# Shaping a minibinder against CheW

The binding site on the chemotaxis protein CheW from Photobacterium poses a mixed chemical problem. Its strands interleave valine, isoleucine and leucine with glutamates, while arginines and exposed backbone groups sit nearby. A binder has to cover the greasy parts without leaving polar groups buried and unpaired.

Target sequence: MKPEKIEDANSANEQIQWVTFNLENEIYGINVMDIQEVLRLSEIADVPGAPDFVMGIINLRGKVVTVIDTRKCFNLDSATITDNSRIMIVESADNVLGLLVDSVAEVIYLNRSQIDRAPKVGADENTMLIEGVAKLDDNIIILCNIENLLAKDEYKELTNLE

Starting binder, 89 residues: GLRLSGNPSKEDAKAVLALVKSKEFKKIVELLLKDPNLAIDFDFTFNGVTYPFRFFRLDLNRPKLGKKIAIIGKFITKDGRPAAMALIQ

Co-folded model of the target and the binder:
Amino acid sequence: MKPEKIEDANSANEQIQWVTFNLENEIYGINVMDIQEVLRLSEIADVPGAPDFVMGIINLRGKVVTVIDTRKCFNLDSATITDNSRIMIVESADNVLGLLVDSVAEVIYLNRSQIDRAPKVGADENTMLIEGVAKLDDNIIILCNIENLLAKDEYKELTNLE
Amino acid sequence: GLRLSGNPSKEDAKAVLALVKSKEFKKIVELLLKDPNLAIDFDFTFNGVTYPFRFFRLDLNRPKLGKKIAIIGKFITKDGRPAAMALIQ
């Protein structure tokens, strides 16, 4: 077997790594660069009066992190927590948030040519949660722009939770 | 295997290759295998360049291929750009 070789830097420059995750029967993806860490389920403390999209809060090494019901961001039914559930720690619009997802699936490479981007007709690009779609095997992967996870008013509601 | 993204140069890629062969990386992997909720910040110096890394673990649940583990290392390239490595086992 040949010694280990480094992949061509030019090829690596054209590829983006996505972490895919499941919500109900759909596969979603976010750029690995947006993820700070991923936690197995920890105890989520309820916050009375919190908005519908908030699952609660967790203690991450002494810091309070708000956990979002990611299904609600996509107008899906509320999450059911299982042993496969994960909390993805991301920074979105200058907020550190936990995203509760049904499971983490894969780490994949996608070239820009493999992504079918959302059409710009009448759309406000800066507010679109879905960046595009990719097809891998027989599955459609919905690629998310993490900066648009919540509406501006919803980010303001998070600051009220303290 | 080992994969890179985020526009690393050839020099950056050589540093990552050296890192994954190092005793320090072996210890980081052992820690992440014992506590999957860890995130480990580690500065790696190669040929006079210091690369700040953040390592964390993904538990991959792939229905067709079974469960696998990925070690993600986010770092900053020599010229200040964000990049990532992934080691899937």
């Amino acid at each position: 077997m040949k010694p280990e070789k480094i992949e061509d830097a030019n090829s690596a420059n054209e590829q983006i790594q996505w972490v895919t995750f499941n919500l109900e029967n759909e596969i979603y993806g976010i750029n690995v660069m947006d993820i700070q860490e991923v936690l197995r389920l920890s105890e989520i403390a309820d916050v009375p009066g919190a908005p519908d999209f908030v699952m609660g809060i967790i203690n991450l090494r002494g810091k309070v992190v708000t956990v979002i019901d990611t299904r609600k961001c996509f107008n899906l039914d509320s999450a059911t927590i299982t042993d496969n559930s994960r909390i993805m720690i991301v920074e979105s619009a200058d907020n550190v948030l936990g995203l509760l997802v049904d499971s983490v699936a894969e780490v994949i490479y996608l070239n820009r040519s493999q992504i079918d981007r959302a059409p710009k007709v009448g759309a406000d690009e800066n507010t679109m949660l879905i960046e595009g779609v990719a097809k891998l095997d027989d599955n459609i992967i919905i690629l998310c722009n993490i900066e648009n996870l919540l509406a501006k008013d919803e980010y303001k509601e998070l600051t009220n939770l303290e | 295997g080992l994969r890179l993204s985020g526009n690393p140069s050839k020099e950056d890629a050589k540093a990552v290759l050296a890192l994954v062969k190092s005793k320090e990386f072996k210890k980081i992997v052992e820690l992440l295998l014992k506590d999957p909720n860890l995130a480990i910040d580690f500065d790696f110096t190669f040929n006079g360049v210091t690369y700040p890394f953040r390592f964390f673990r993904l538990d991959l649940n792939r229905p067709k291929l079974g469960k696998k583990i990925a070690i993600i290392g986010k770092f900053i390239t020599k010229d200040g750009r964000p990049a990532a490595m992934a080691l899937i086992q």

Every complex described here is a computed model, and every outcome is a prediction rather than a measurement.

At the start, the binder's third strand lies across the target segments Ile35 to Arg40 and Val104 to Val107, and its first strand meets target Gln17 and Tyr109. Each mutant is made from, and compared with, the working design, meaning the best sequence so far.

## 1. F56P and A83P

The mutant carrying F56P and A83P is predicted to bind far more weakly, and neither substitution is kept. Binder Phe56, in the third strand, rests against target Ile35, Gln36 and Glu37, while binder Ala83, in the fifth, only grazes target Met33. With both prolines, the binder cannot be placed reliably. Proline lacks a backbone NH and suits strands poorly, so a distorted sheet could matter as much as the missing ring.

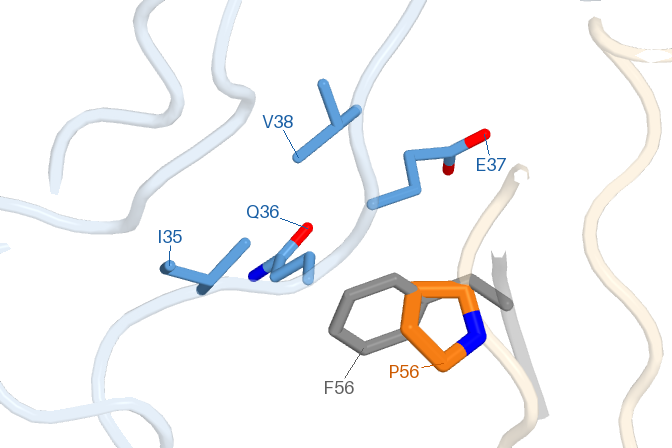
F56P, with the mutant laid onto the earlier design's pose, showing the old side chain in gray, the new one in orange and target Ile35 to Val38 in blue. Dashes in these pictures mark polar contacts in a single prediction; the description keeps to bonds found in a majority of the models.

## 2. L65K

With L65K, predicted affinity is much higher, and this becomes the working design. Binder Leu65, in the fourth strand, has no persistent target contact, whereas lysine just reaches target Glu106. Positive charge near that carboxylate plausibly helps, though so light a contact hardly explains so large a gain.

The interface also shifts elsewhere. Binder Arg3 gains a hydrogen bond to target Gln15 and binder Ala84 settles against target Met33, while binder Leu4 loses its backbone hydrogen bond to target Tyr109.

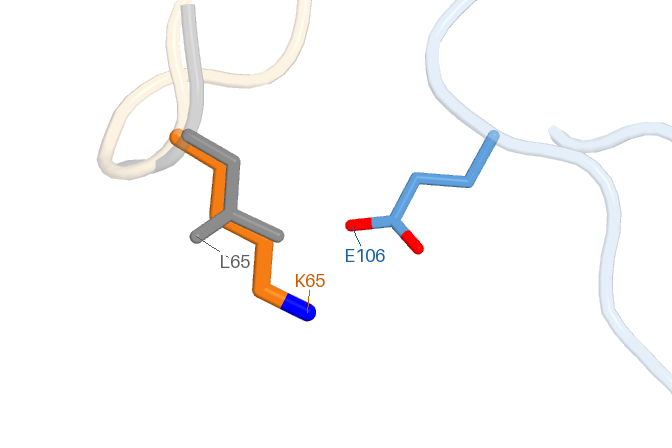
L65K beside target Glu106.

## 3. N61P and P82A

Combining N61P with P82A gives a mutant that is far inferior by the score, so it is dropped. Binder Asn61, in the third strand, forms a backbone-to-backbone hydrogen bond with target Val104. Proline loses this bond and leans on target Ala105 instead. Nearby, binder Asp59 loses its salt bridge to target Arg86.

In the fifth strand, binder Ala82 meets target Met33 more fully than Pro82 does. That makes position 61 the likelier culprit, although the pair does not isolate it.

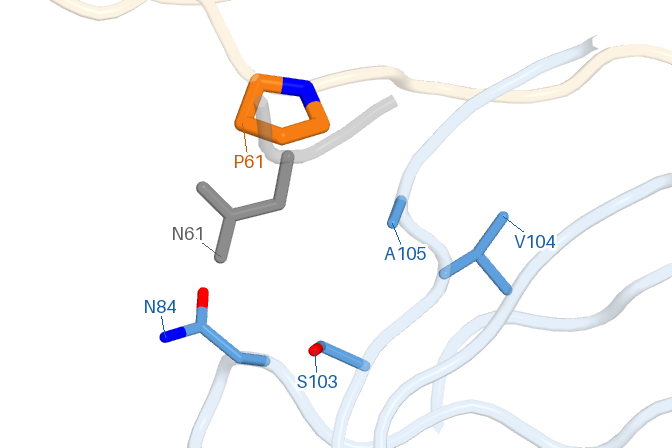
N61P with target Asn84, Ser103, Val104 and Ala105.

## 4. F56K and K67T

Predicted binding is much weaker with F56K and K67T, and the working design stands. Binder Phe56 covers target Ile35 through Val38, while binder Lys67, in the fourth strand, only brushes target Asn84. The mutant has no trustworthy docked arrangement. Lysine might seem a natural partner for target Glu37, but a flexible, charged chain is probably a poor replacement for a broad ring.

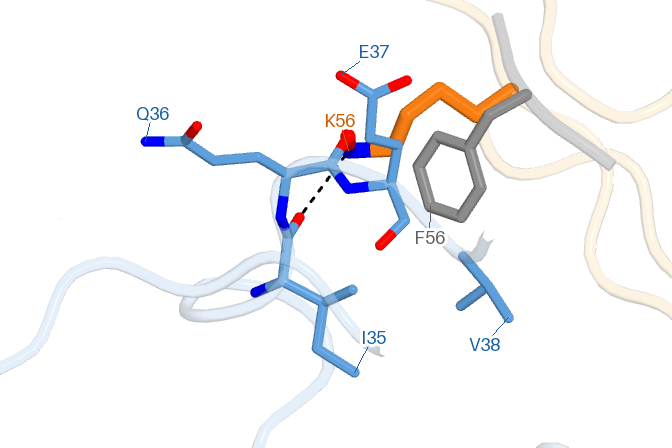
F56K with target Ile35, Gln36, Glu37 and Val38.

## 5. L4T and K74R

L4T together with K74R lowers predicted affinity, and both are discarded. Binder position 4 skims target Tyr109 as either leucine or threonine. In the fourth strand, binder Lys74 lies along target Met33 and hydrogen-bonds to the backbone of Met33 and Ile35. Arginine keeps the Ile35 bond and packs there, but gives up Met33. Lysine's compact ammonium group may fit these backbone carbonyls better, though L4T could also contribute.

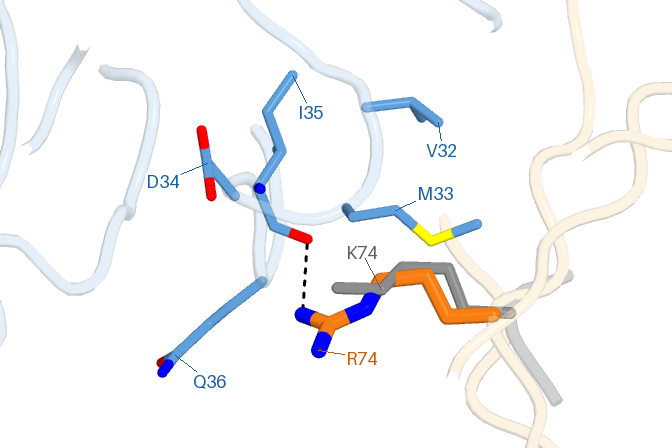
K74R beside target Val32 to Gln36.

## 6. K67Q

K67Q leaves predicted binding essentially unchanged and is not adopted. The faint contact between binder Lys67 and target Asn84 disappears at no apparent cost. Lysine therefore seems dispensable here, which points toward F56K as the main problem in mutant 4.

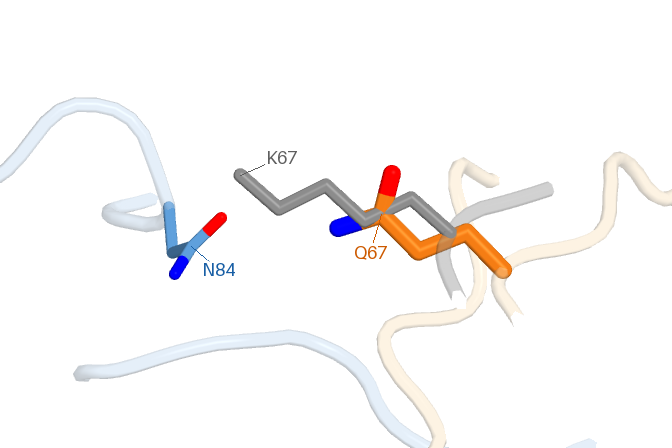
K67Q near target Asn84.

## 7. S5M and R54H

The S5M and R54H mutant is predicted to bind much more weakly and is set aside. Binder Ser5, in the first strand, hydrogen-bonds to target Gln17, and methionine trades that bond for packing against Gln17 and Tyr109. Binder Arg54, in the third strand, forms a salt bridge with target Glu37. The shorter, mostly neutral histidine bonds to the backbone of target Gln36 instead.

Binder Arg3 also lets go of target Gln15. Any of these polar losses could account for the drop.

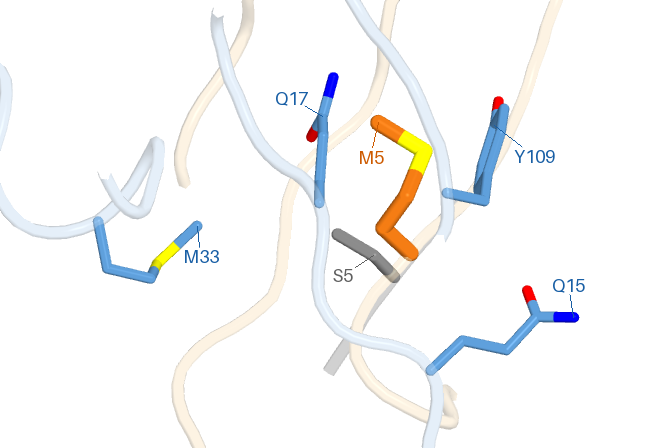
S5M among target Gln15, Gln17, Met33 and Tyr109.

## 8. R3K and T45E

With R3K and T45E, the mutant is about level by the score, so nothing is carried forward. Lysine at binder position 3 preserves arginine's packing against target Tyr109 but loses the hydrogen bond to target Gln15, suggesting that this bond is not essential. Binder position 45, in the second strand, makes no lasting target contact as either residue.

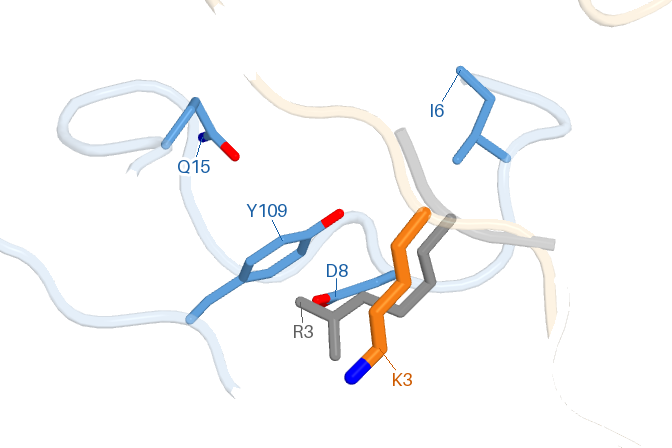
R3K with target Ile6, Asp8, Gln15 and Tyr109.

## 9. R62N and A84S

R62N plus A84S is predicted to bind more tightly, and both enter the working design. Binder Arg62, in the third strand, merely lies against target Glu106, whereas asparagine hydrogen-bonds to it. Binder Ser84, in the fifth strand, retains alanine's contact with target Met33 and adds a hydrogen bond to target Gln17.

Binder Ser5 meanwhile switches to bonding with the backbone of target Gln15 and Gln17. Short polar side chains appear to suit these spots, but the credit cannot be divided between the substitutions.

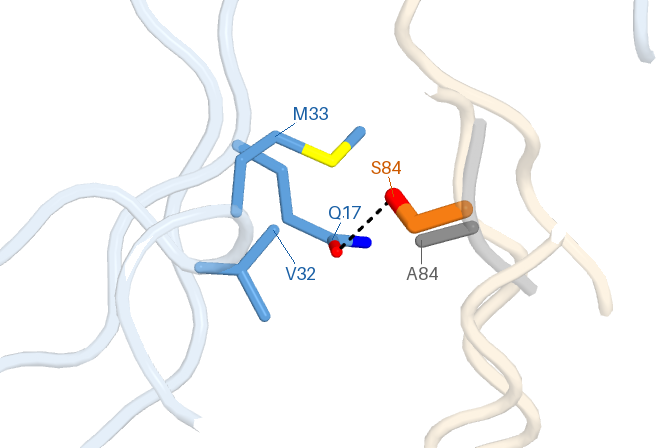
A84S with target Gln17, Val32 and Met33.

## 10. A13Q and K68R

Introducing A13Q and K68R makes predicted binding stronger, and the pair is retained. Neither original residue touches the target consistently. Binder Gln13, in the first helix, is long enough to rest on target Ile6, and binder Arg68, in the fourth strand, forms a salt bridge with target Glu106. Binder Arg3 also gains packing against target Asp8. The benefit probably comes from widening the interface, through either substitution or both.

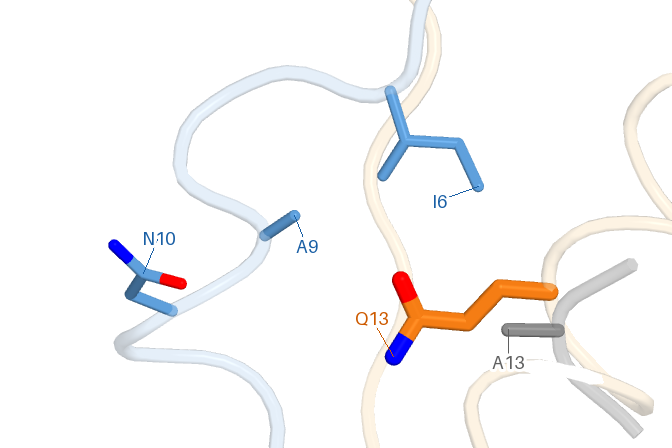
A13Q near target Ile6, Ala9 and Asn10.

## 11. N61E and P82L

Predicted affinity holds about steady with N61E and P82L, leaving the working design as it is. Binder Glu61 keeps the backbone pairing with target Val104, extends it to Ala105 and touches Ser103. Binder Leu82 sits on target Met33, as proline does. Taken with mutant 3, this suggests that position 61 matters more for its backbone than for its side chain.

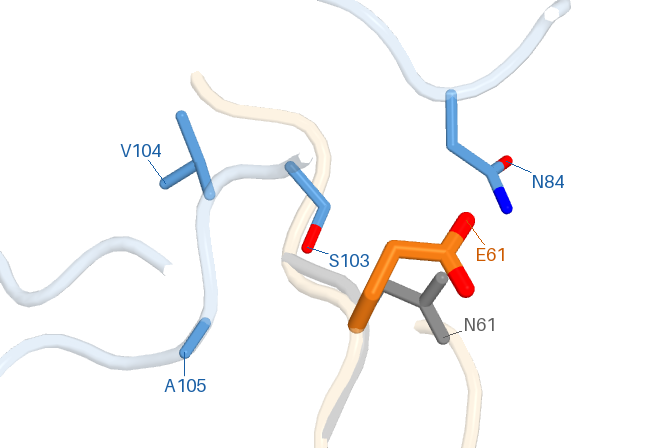
N61E with target Asn84 and Ser103 to Ala105.

## 12. F56I and L60I

The F56I and L60I mutant is greatly inferior by the score and is not kept. Where binder Phe56 spans target Ile35 to Glu37, isoleucine reaches only Glu37. Binder Leu60, also in the third strand, fits against target Ala105, Glu106 and Val107, but isoleucine just skims that stretch. Both replacements are hydrophobic and favor strands, so the likely issue is shape: isoleucine branches close to the backbone and puts less bulk at the target surface.

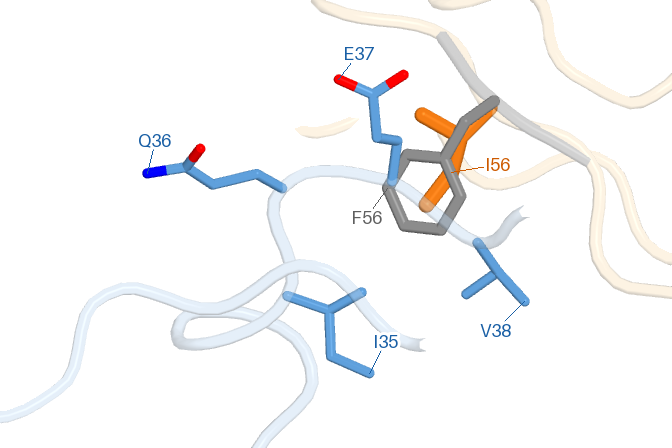
F56I against target Ile35 to Val38.

## 13. R3Q and I72L

R3Q with I72L gives weaker predicted binding, so both are left behind. In the working design, binder Arg3 now has a salt bridge with target Asp8 as well as its bond to Gln15. Glutamine loses both, stays against target Tyr109 and bonds to Gln17. Neighboring binder Leu2 also loses its hold on target Pro3, Ile6 and Glu7.

Binder Leu72, in the fourth strand, meets target Val32 more fully than isoleucine does. Since lysine is tolerated at binder position 3 in an earlier background, the lost positive charge is a reasonable suspect.

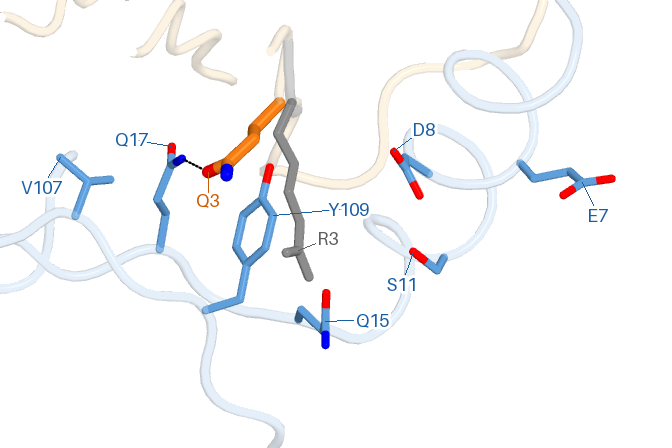
R3Q with target residues including Asp8, Gln15, Gln17 and Tyr109.

## 14. L60Y and L87V

For L60Y and L87V, predicted affinity is far lower, and the working design is unchanged. Binder Tyr60 contacts target Val104 to Glu106 but loses leucine's contact with Val107. In the fifth strand, shortening binder Leu87 to valine removes its packing against target Pro3, and binder Leu2 and Val20 lose Pro3 too. An ill-fitting ring, a looser hold on the target's N-terminal segment, or both could be responsible.

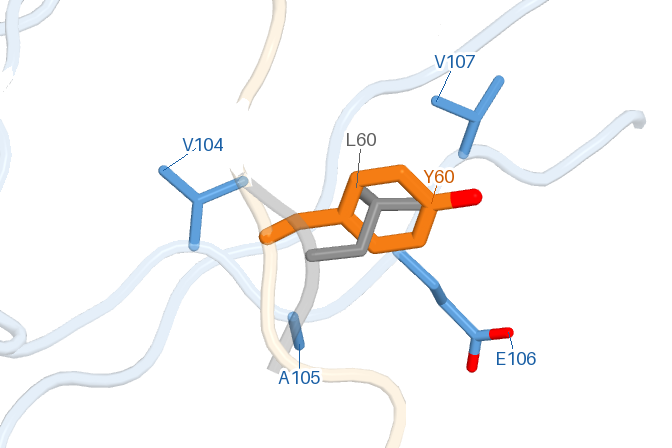
L60Y beside target Val104 to Val107.

## 15. F56N

On its own, F56N is predicted to bind more weakly, and it is not adopted. Binder Asn56 touches target Glu37 but no longer covers Ile35 or Gln36. Binder Ala39 loses contact with target Glu37, and binder Lys74 shifts a hydrogen bond from the backbone of target Met33 to that of Val32.

This single substitution isolates position 56 and supports the idea that the ring's breadth matters. The penalty is smaller than in the double mutants at this position, where the different replacement or its companion may add to the cost.

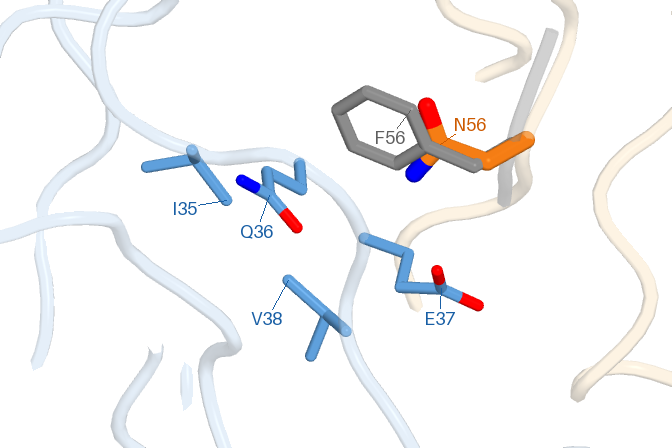
F56N with target Ile35, Gln36, Glu37 and Val38.

## The resulting design

The best design overall is mutant 10, which carries A13Q, R62N, L65K, K68R and A84S. It is predicted to bind far more tightly than the starting binder, and its interface is modeled with confidence.

Final sequence: GLRLSGNPSKEDQKAVLALVKSKEFKKIVELLLKDPNLAIDFDFTFNGVTYPFRFFRLDLNNPKKGKRIAIIGKFITKDGRPASMALIQ

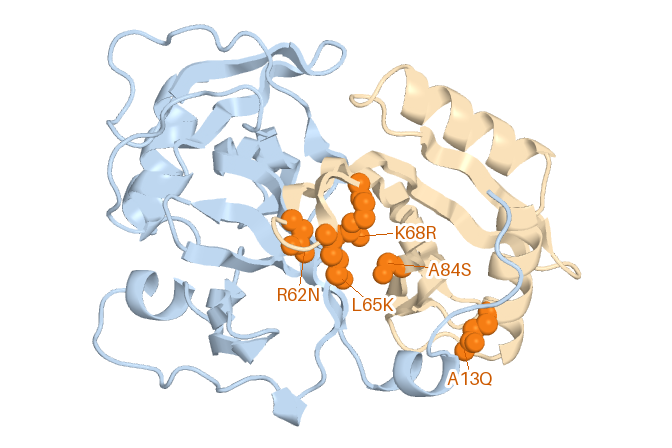
The whole final complex, with the target in pale blue, the binder in pale orange and side chains that differ from the start as orange spheres.

## What CheW wants from a binder

The predictions favor an interface built on the binder's third strand, with a broad aromatic Phe56 over target Ile35 to Glu37 and Leu60 against target Ala105 to Val107. Binder position 61 should be able to pair its backbone with target Val104.

Around this core, they favor matched charges: binder Arg54 with target Glu37, binder Asp59 with target Arg40 and Arg86, binder Lys65 and Arg68 near target Glu106, and a positive side chain at binder position 3 near target Asp8. Binder Asn62, Lys74 and Ser84 supply hydrogen bonds, while binder Leu2, Gln13 and Leu87 hold the target's N-terminal segment.

The predictions argue against proline at binder positions 56 and 61, smaller or charged replacements for Phe56, reshaping Leu60, and giving up salt bridges. Single substitutions directly support Phe56 and Lys65, while the other preferences are inferred from paired changes and modeled contacts.